The target is an XRE family transcriptional regulator from Eubacteriales, possibly a single domain of it.

Target sequence: MTEEEKRFHEKVAGRLFEMRDAAGMTQEKLAEKAGVQSNSIHRYEVADRKIGLYTAVKVADALNTTVERLIPEEYIHKTEKTDIEREAEDVFHQLSPEEQKMLLRQMKGLLAVPA

Starting antibody Fv (chains marked H: and L:, each numbered sequentially; target residues carry no prefix): VH: DVQLQESGPSLVKPSQTLSLTCSVTGDSSTFVLWSWIRKFPGNRLEYMGYVSDEGSVFYNPSLKSRISITRDTSKNQYYLDLNSVTTEDTATYYCANFLLLYWGQGTLVTVSA VL: DIVLTQSPATLSVTPGNSVSLSCRASQSDNGLPHWYQQKSHESPRLLIKATDTLESGIPSRFSGSGSGTDFTLSINSVETEDFGMYFCQQLHDRWFTFGGGTKLEIK

Predicted complex (target, then binder):
Amino acid sequence: MTEEEKRFHEKVAGRLFEMRDAAGMTQEKLAEKAGVQSNSIHRYEVADRKIGLYTAVKVADALNTTVERLIPEEYIHKTEKTDIEREAEDVFHQLSPEEQKMLLRQMKGLLAVPA
Amino acid sequence: DVQLQESGPSLVKPSQTLSLTCSVTGDSSTFVLWSWIRKFPGNRLEYMGYVSDEGSVFYNPSLKSRISITRDTSKNQYYLDLNSVTTEDTATYYCANFLLLYWGQGTLVTVSA
Amino acid sequence: DIVLTQSPATLSVTPGNSVSLSCRASQSDNGLPHWYQQKSHESPRLLIKATDTLESGIPSRFSGSGSGTDFTLSINSVETEDFGMYFCQQLHDRWFTFGGGTKLEIK
């Protein structure tokens, strides 16, 4: 393991611990909810085991958060967004699933313009 | 690389507050949580607690009413305050990252009248 | 709380011989202990993560094993640089516990 990769997993370990502790979960409970072996959370939190992408998704879901929150910020490529794009995302997240579907159909309708 | 260094008084009188600073230099970008540990005479180690960059803390229950750990991210420093000390608080104090991979060299604090 | 009991308190060994150090947890909790070495006037140094994973840069003569409540650090062919204190340490959720230590000394 390269020094850079080691440091990456050390940061992931700290973020995982912090978010699990904030959620009030034991390592055993998080493992159960994420569908991983009972000591896997411990091994991730001490940077003993590399967390794979699929597992990171399951763990983030169990914590009601995103994989992005586990990754060091310097590895996250951020697309610049306009003010209208940011507002649109905020509004969208406040809608019900039914309203989101309806809105998405309307937006797709605008794209299916001419024919 | 990263280096941690403890600083503060080497002698504190009973009933006073023991106050230490951990200064962090080098690449600490992987540190999320910042720990204090102490080693008593007789070689017993005790984990004291941590603070995160966002200000969340954990304190060893045996110290909970007496301990405070805080962080100043602008100075890349974090601090230990231990109130109402007794001679039983004489120990070598270490700062370390959460994973206990990177430790300071330790500072001996003696509590004596 | 989890108590970690290390035995023996002191272990005398002639360089070249092999030794085993014991760490016993008061209850099983899925928190796999770490092993640290501390030489005089130095900070603790991580040797073994999570019971059995050798830390990068640590000689292969060190190994760890165990499960449940009984854990062992083994040193094959002890070298003179290995003398010092050895601690097991365990994270149990938010709670960090160290064992009382074993002093490894020259016979």

All structures and binding effects here are computed predictions that would need experimental confirmation.

## Trial 1: heavy position 54

Introduced into the starting design, H:E54K produces a predicted gain in binding. H:Glu54, in CDR-H2, lies close to Glu18 on a target helix, placing negative charge against negative charge. Lysine removes that pairing but sits near the positive Arg15 and Arg69. Elsewhere, L:Leu91 gains a backbone hydrogen bond to His42.

Since one like-charge pairing replaces another, the contacts only partly explain the gain. Repulsion from Glu18 may be the costlier kind, as a long, flexible lysine can more easily turn its charge away. This design becomes the reference, the best so far, on which the next substitution is made.

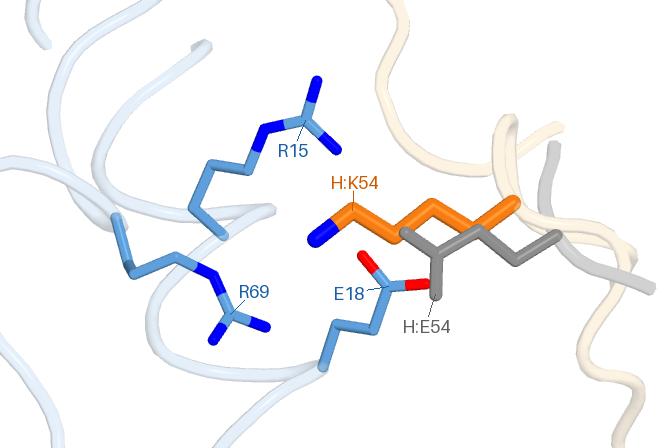
H:E54K with the target's Arg15, Glu18 and Arg69, showing the old side chain in gray, the new one in orange and target residues in blue. Dashes in these pictures mark polar contacts in a single prediction; a bond that most other predictions lack is treated as absent in the text.

## Trial 2: heavy position 101

The predicted effect of H:L101N on binding is favorable. H:Leu101, in CDR-H3, only grazes Glu10, whereas asparagine forms a hydrogen bond to it. An amide can donate to a carboxylate where a leucine offers nothing polar, which probably accounts for the improvement.

Other contacts shift too. H:Lys54 moves away from Arg69, L:Asp93 loses a salt bridge with Arg20, and the backbone hydrogen bond to His42 passes from L:Leu91 to L:Asp29. The substitution is kept, so the reference now carries H:E54K+H:L101N.

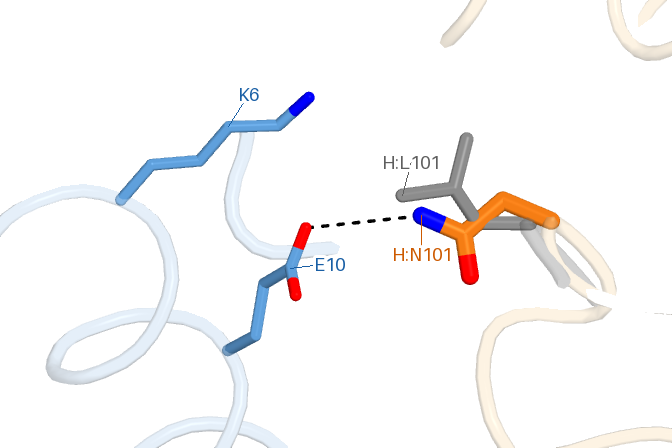
H:L101N with the target's Lys6 and Glu10.

## Trial 3: heavy position 53

With H:D53F, the binder is expected to bind much less tightly. H:Asp53, in CDR-H2, forms a salt bridge with Arg15, although it also lies near the like-charged Glu18. Phenylalanine gives up the bridge and makes only glancing contact with Glu18. H:Thr30 also leaves Arg7, and a new salt bridge from H:Asp27 to Lys11 does not rescue the design.

The likely lesson is that pairing with Arg15 is worth more than relief from Glu18, and that an aromatic ring finds little to rest on between these charges. The reference keeps aspartate.

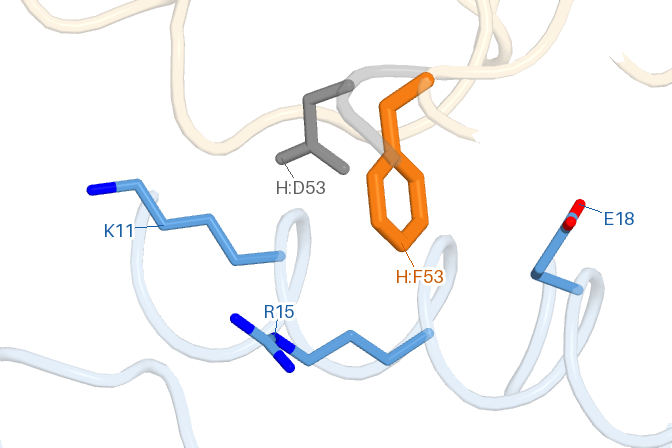
H:D53F with the target's Lys11, Arg15 and Glu18.

## Trial 4: heavy position 33

Introduced into the reference, H:L33I produces essentially no net change in predicted binding. H:Leu33, in CDR-H1, rests against Gly14 and Phe17. Isoleucine keeps the Phe17 contact and loses Gly14, while H:Thr30 picks up contact with Glu10. Either aliphatic side chain appears adequate for covering the Phe17 ring.

The backbone hydrogen bond from L:Asp29 to His42 disappears here without evident cost, so it is a weak explanation for any loss in other trials. The reference is unchanged.

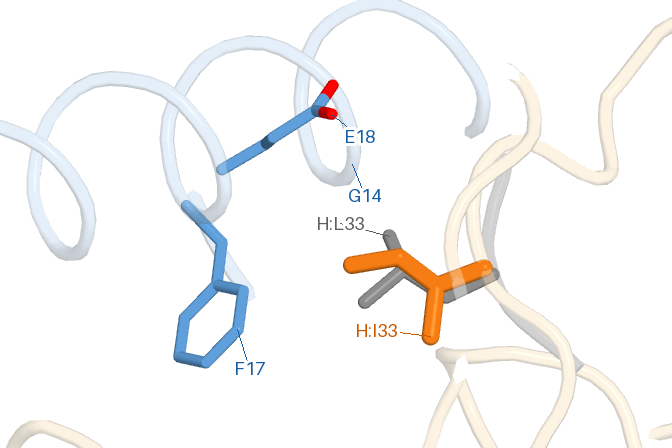
H:L33I with the target's Gly14, Phe17 and Glu18.

## Trial 5: light position 93

The predicted effect of L:D93S is strongly unfavorable. L:Asp93, in CDR-L3, makes backbone hydrogen bonds to Arg20 and Gln27, lies against Thr26 in a target loop, and accepts a hydrogen bond from the Gln27 backbone. Serine retains only the backbone bond to Arg20.

A carboxylate is a good acceptor for an exposed backbone amide, and the shorter, neutral serine apparently cannot hold the Thr26–Gln27 segment in the same way. The reference keeps aspartate.

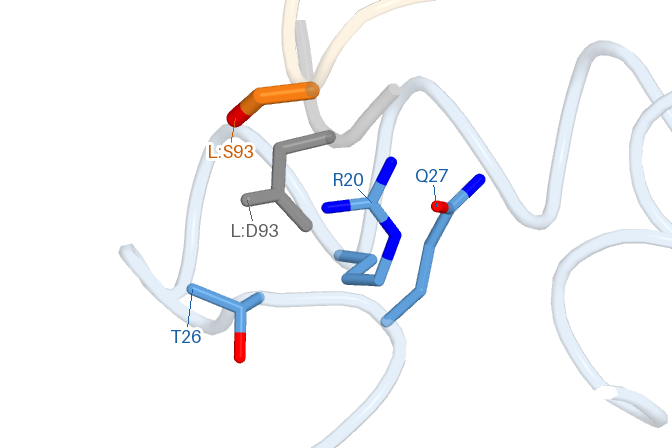
L:D93S with the target's Arg20, Thr26 and Gln27.

## Trial 6: light position 53

With L:T53Y, the binder is expected to bind far less tightly. L:Thr53, in CDR-L2, donates a hydrogen bond to Asp48 in a target loop. Tyrosine loses that bond and scarcely reaches the residue.

Both side chains carry a hydroxyl, but tyrosine holds it much farther from the backbone, on a rigid ring. The result suggests that Asp48 needs a donor at the right distance, which the compact threonine supplies. The substitution is dropped.

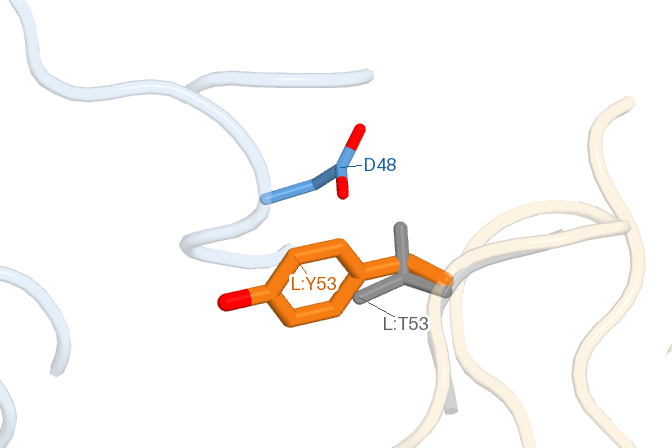
L:T53Y with the target's Asp48.

## Trial 7: heavy position 30

Made in the reference, H:T30Q leaves predicted binding about where it was. H:Thr30, in CDR-H1, lies against Arg7, and glutamine does the same without adding a hydrogen bond. This contact seems to tolerate neutral polar side chains of different lengths, with no reward for the extra reach. Threonine stays.

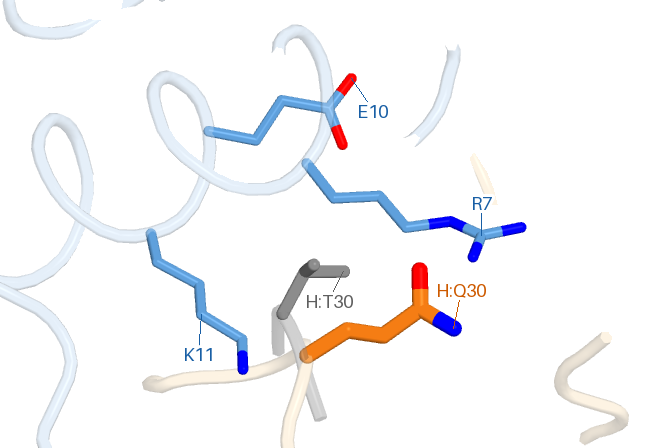
H:T30Q with the target's Arg7, Glu10 and Lys11.

## Trial 8: light position 94

The predicted effect of L:R94H is unfavorable. L:Arg94, in CDR-L3, forms a salt bridge with Asp21 and lies along both Asp21 and Phe17. Histidine still touches Asp21 and hydrogen bonds to it, but the salt bridge and the Phe17 contact are gone. The neighboring L:Asp93 also loses its backbone bond to Gln27.

A shorter, mostly neutral side chain is probably a poor replacement for arginine, which offers both a full charge and a long surface for packing. The reference keeps arginine.

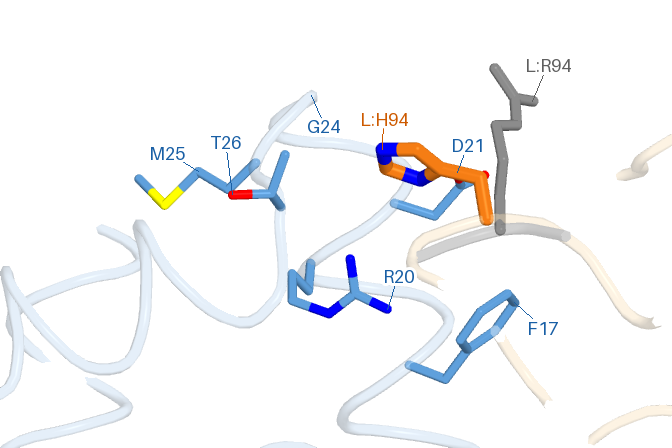
L:R94H with the target's Phe17, Arg20, Asp21, Gly24, Met25 and Thr26.

## Trial 9: heavy position 52

With H:S52D, the binder is expected to bind much more weakly. H:Ser52, in CDR-H2, hydrogen bonds to Glu18. Aspartate removes the donor and presses a negative charge against that same carboxylate, plausibly turning attraction into repulsion.

The interface also rearranges. H:Val32 loses contact with Arg15 and L:Arg94 no longer rests on Asp21, while new contacts at Glu10, Ser38 and Asn39 fail to compensate. Together with the first trial, this suggests that Glu18 tolerates additional nearby acid poorly. Serine stays.

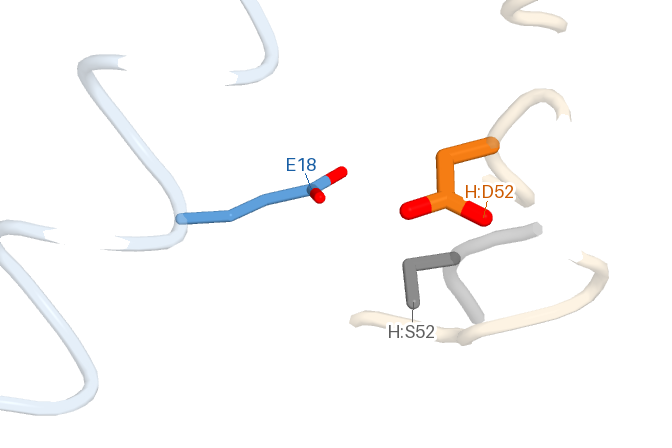
H:S52D with the target's Glu18.

## Trial 10: heavy position 32

Introduced into the reference, H:V32Y produces a predicted loss in binding. H:Val32, in CDR-H1, sits against Lys11, Gly14 and Arg15, where the glycine leaves a shallow hollow on the helix. Tyrosine keeps Gly14 and Arg15 and reaches Glu18 with a hydrogen bond, but it loses Lys11. H:Asp53 also loses its salt bridge with Arg15.

The new hydrogen bond seems not to repay the disturbance to the valine's close fit and the neighboring charge pair. The reference keeps valine.

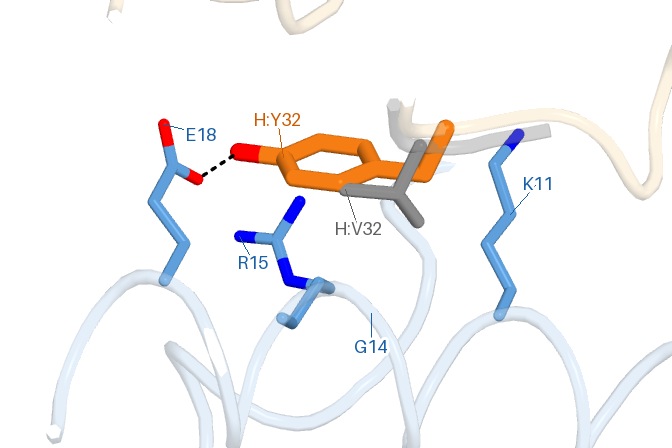
H:V32Y with the target's Lys11, Gly14, Arg15 and Glu18.

## Trial 11: heavy position 56

The predicted effect of H:S56R is favorable. H:Ser56, in CDR-H2, offers a hydrogen bond to Glu18. Arginine forms salt bridges with Glu18 and Asp21, hydrogen bonds to the Glu18 backbone, and lies along Glu18, Asp21 and Ala22. In addition, H:Lys54 settles against Glu18, and H:Asp53 is no longer close to that acid.

Glu18 and Asp21 are about a helical turn apart, so a long, positive side chain can span both, which is the likely source of the gain. The reference now carries H:E54K+H:S56R+H:L101N.

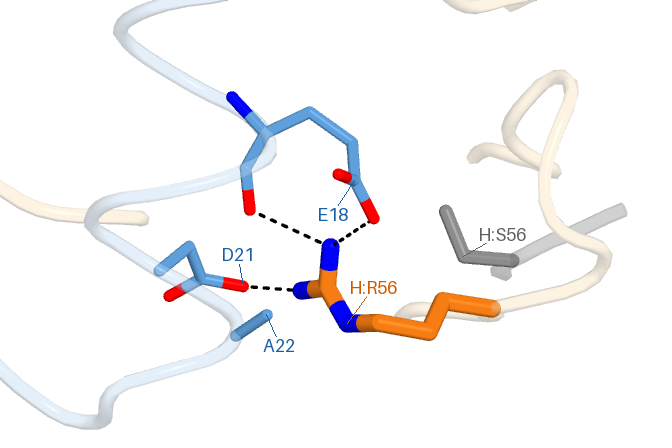
H:S56R with the target's Glu18, Asp21 and Ala22.

## Trial 12: heavy position 32

With H:V32D, the binder is expected to bind less tightly. In the current reference, H:Val32 touches Lys11, Gly14, Arg15 and Glu18. Aspartate trades that packing for a salt bridge with Arg15, while H:Asp53 loses its own bridge to the same arginine. Arg15 therefore merely changes partners.

Tyrosine and aspartate each add a polar interaction here, yet each gives up some of the valine's packing and the H:Asp53 bridge. A small nonpolar side chain seems to suit the site best, and valine stays.

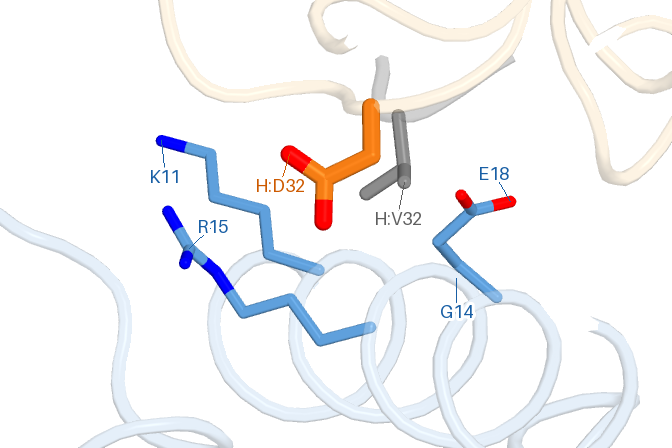
H:V32D with the target's Lys11, Gly14, Arg15 and Glu18.

## Trial 13: light position 31

Placed in the reference, L:G31I produces no appreciable change in predicted binding. L:Gly31, in CDR-L1, only brushes His42, and isoleucine makes no consistent contact with the target. The added hydrophobic bulk apparently has no surface to cover, so it neither helps nor interferes. The substitution is not kept.

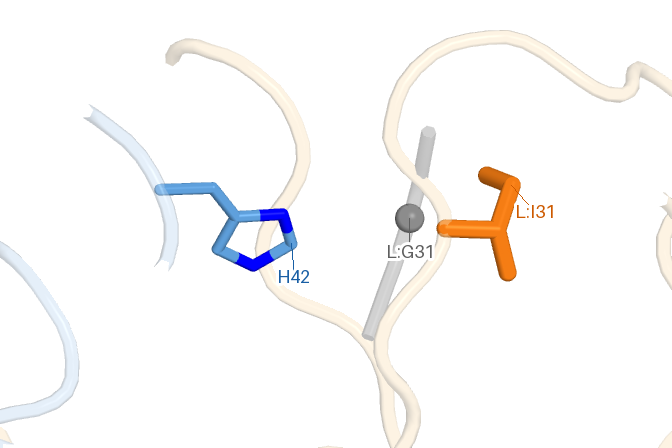
L:G31I with the target's His42.

## Trial 14: light position 32

The predicted effect of L:L32F is roughly null. L:Leu32, in CDR-L1, lies against His42 and Arg43 on a target helix. Phenylalanine preserves these contacts, extends to Asn39 and adds a backbone hydrogen bond to His42.

The contacts alone do not explain why the broader footprint brings no gain. This polar patch may be too exposed to reward a larger hydrophobic group. The reference keeps leucine.

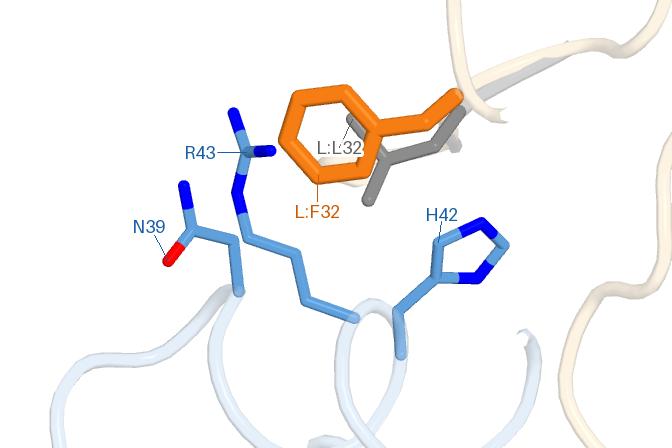
L:L32F with the target's Asn39, His42 and Arg43.

## Trial 15: light position 49

With L:K49V, the binder is expected to bind less tightly. L:Lys49, a framework residue just before CDR-L2, donates a hydrogen bond to the backbone of Ala47. Valine cannot make that bond and simply rests against Asp48.

Nonpolar contact with an acid is probably poor compensation for the lost donor, and removing a positive charge near Asp48 may add to the cost. Lysine stays.

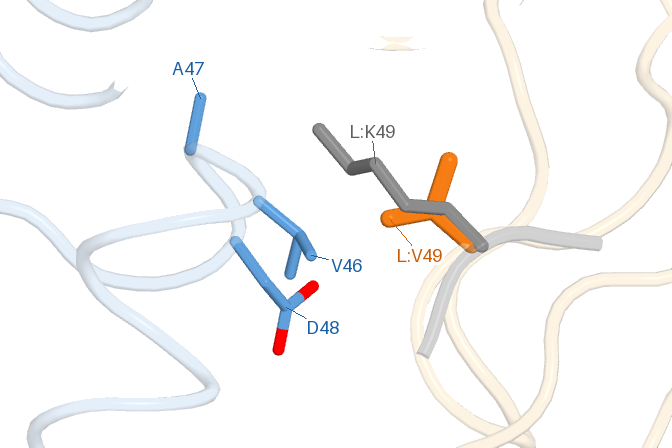
L:K49V with the target's Val46, Ala47 and Asp48.

## Trial 16: light position 32

Introduced into the reference, L:L32I produces little or no net change in predicted binding. Isoleucine covers His42 and Arg43 as leucine does, and L:Asn30 gains contact with Ser38. With leucine, isoleucine and phenylalanine faring alike, the site appears indifferent to the exact shape of its hydrophobic side chain. The reference is unchanged.

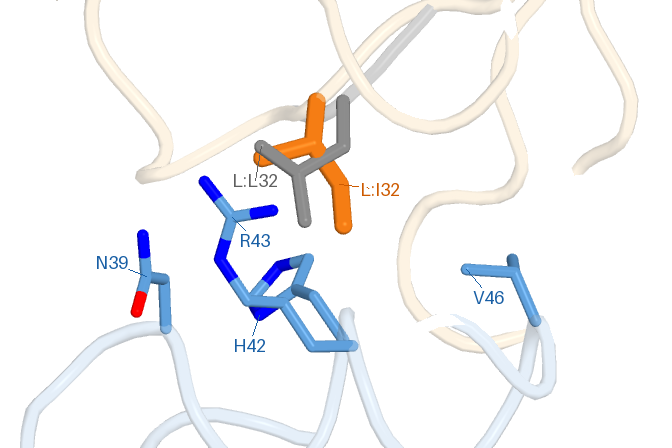
L:L32I with the target's Asn39, His42, Arg43 and Val46.

## The resulting design and the target's preferences

The best design is that of trial 11, H:E54K+H:S56R+H:L101N. It is predicted to bind far better than the starting design, with moderate confidence in the modelled interface.

Final sequence: VH: DVQLQESGPSLVKPSQTLSLTCSVTGDSSTFVLWSWIRKFPGNRLEYMGYVSDKGRVFYNPSLKSRISITRDTSKNQYYLDLNSVTTEDTATYYCANFLLNYWGQGTLVTVSA VL: DIVLTQSPATLSVTPGNSVSLSCRASQSDNGLPHWYQQKSHESPRLLIKATDTLESGIPSRFSGSGSGTDFTLSINSVETEDFGMYFCQQLHDRWFTFGGGTKLEIK

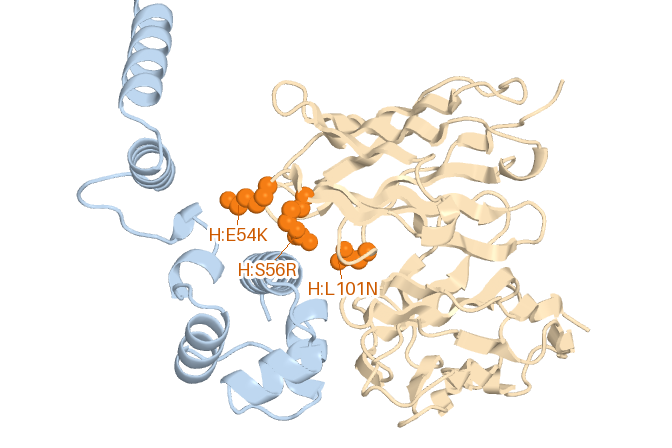
The whole final complex, with the target in pale blue, the binder in pale orange and side chains that differ from the start as orange spheres.

The predictions favor a binder that matches the charges along the helix running from Glu10 to Asp21. Glu18 and Asp21 are best met by arginine at H:56 and L:94, with serine over aspartate at H:52 and lysine over glutamate at H:54. Arg15 favors aspartate at H:53, and Glu10 a neutral donor such as asparagine at H:101. Valine at H:32 suits the hollow at Gly14, and leucine or isoleucine at H:33 covers Phe17. H:Tyr50, H:Phe98 and L:Leu91 also surround Phe17, and H:Leu99 and L:His34 meet Val46, though these positions are untested.

At the target's loops, the predictions favor precisely placed polar groups: aspartate at L:93 for Thr26 and Gln27, lysine at L:49 for the Ala47 backbone, and threonine at L:53 for Asp48. H:30, L:31 and L:32 tolerate the changes tried but gain nothing from them. The changes to avoid are adding acid beside Glu18, replacing a well-placed polar partner with a ring or a shorter side chain, and gaining a new contact at the expense of an existing salt bridge.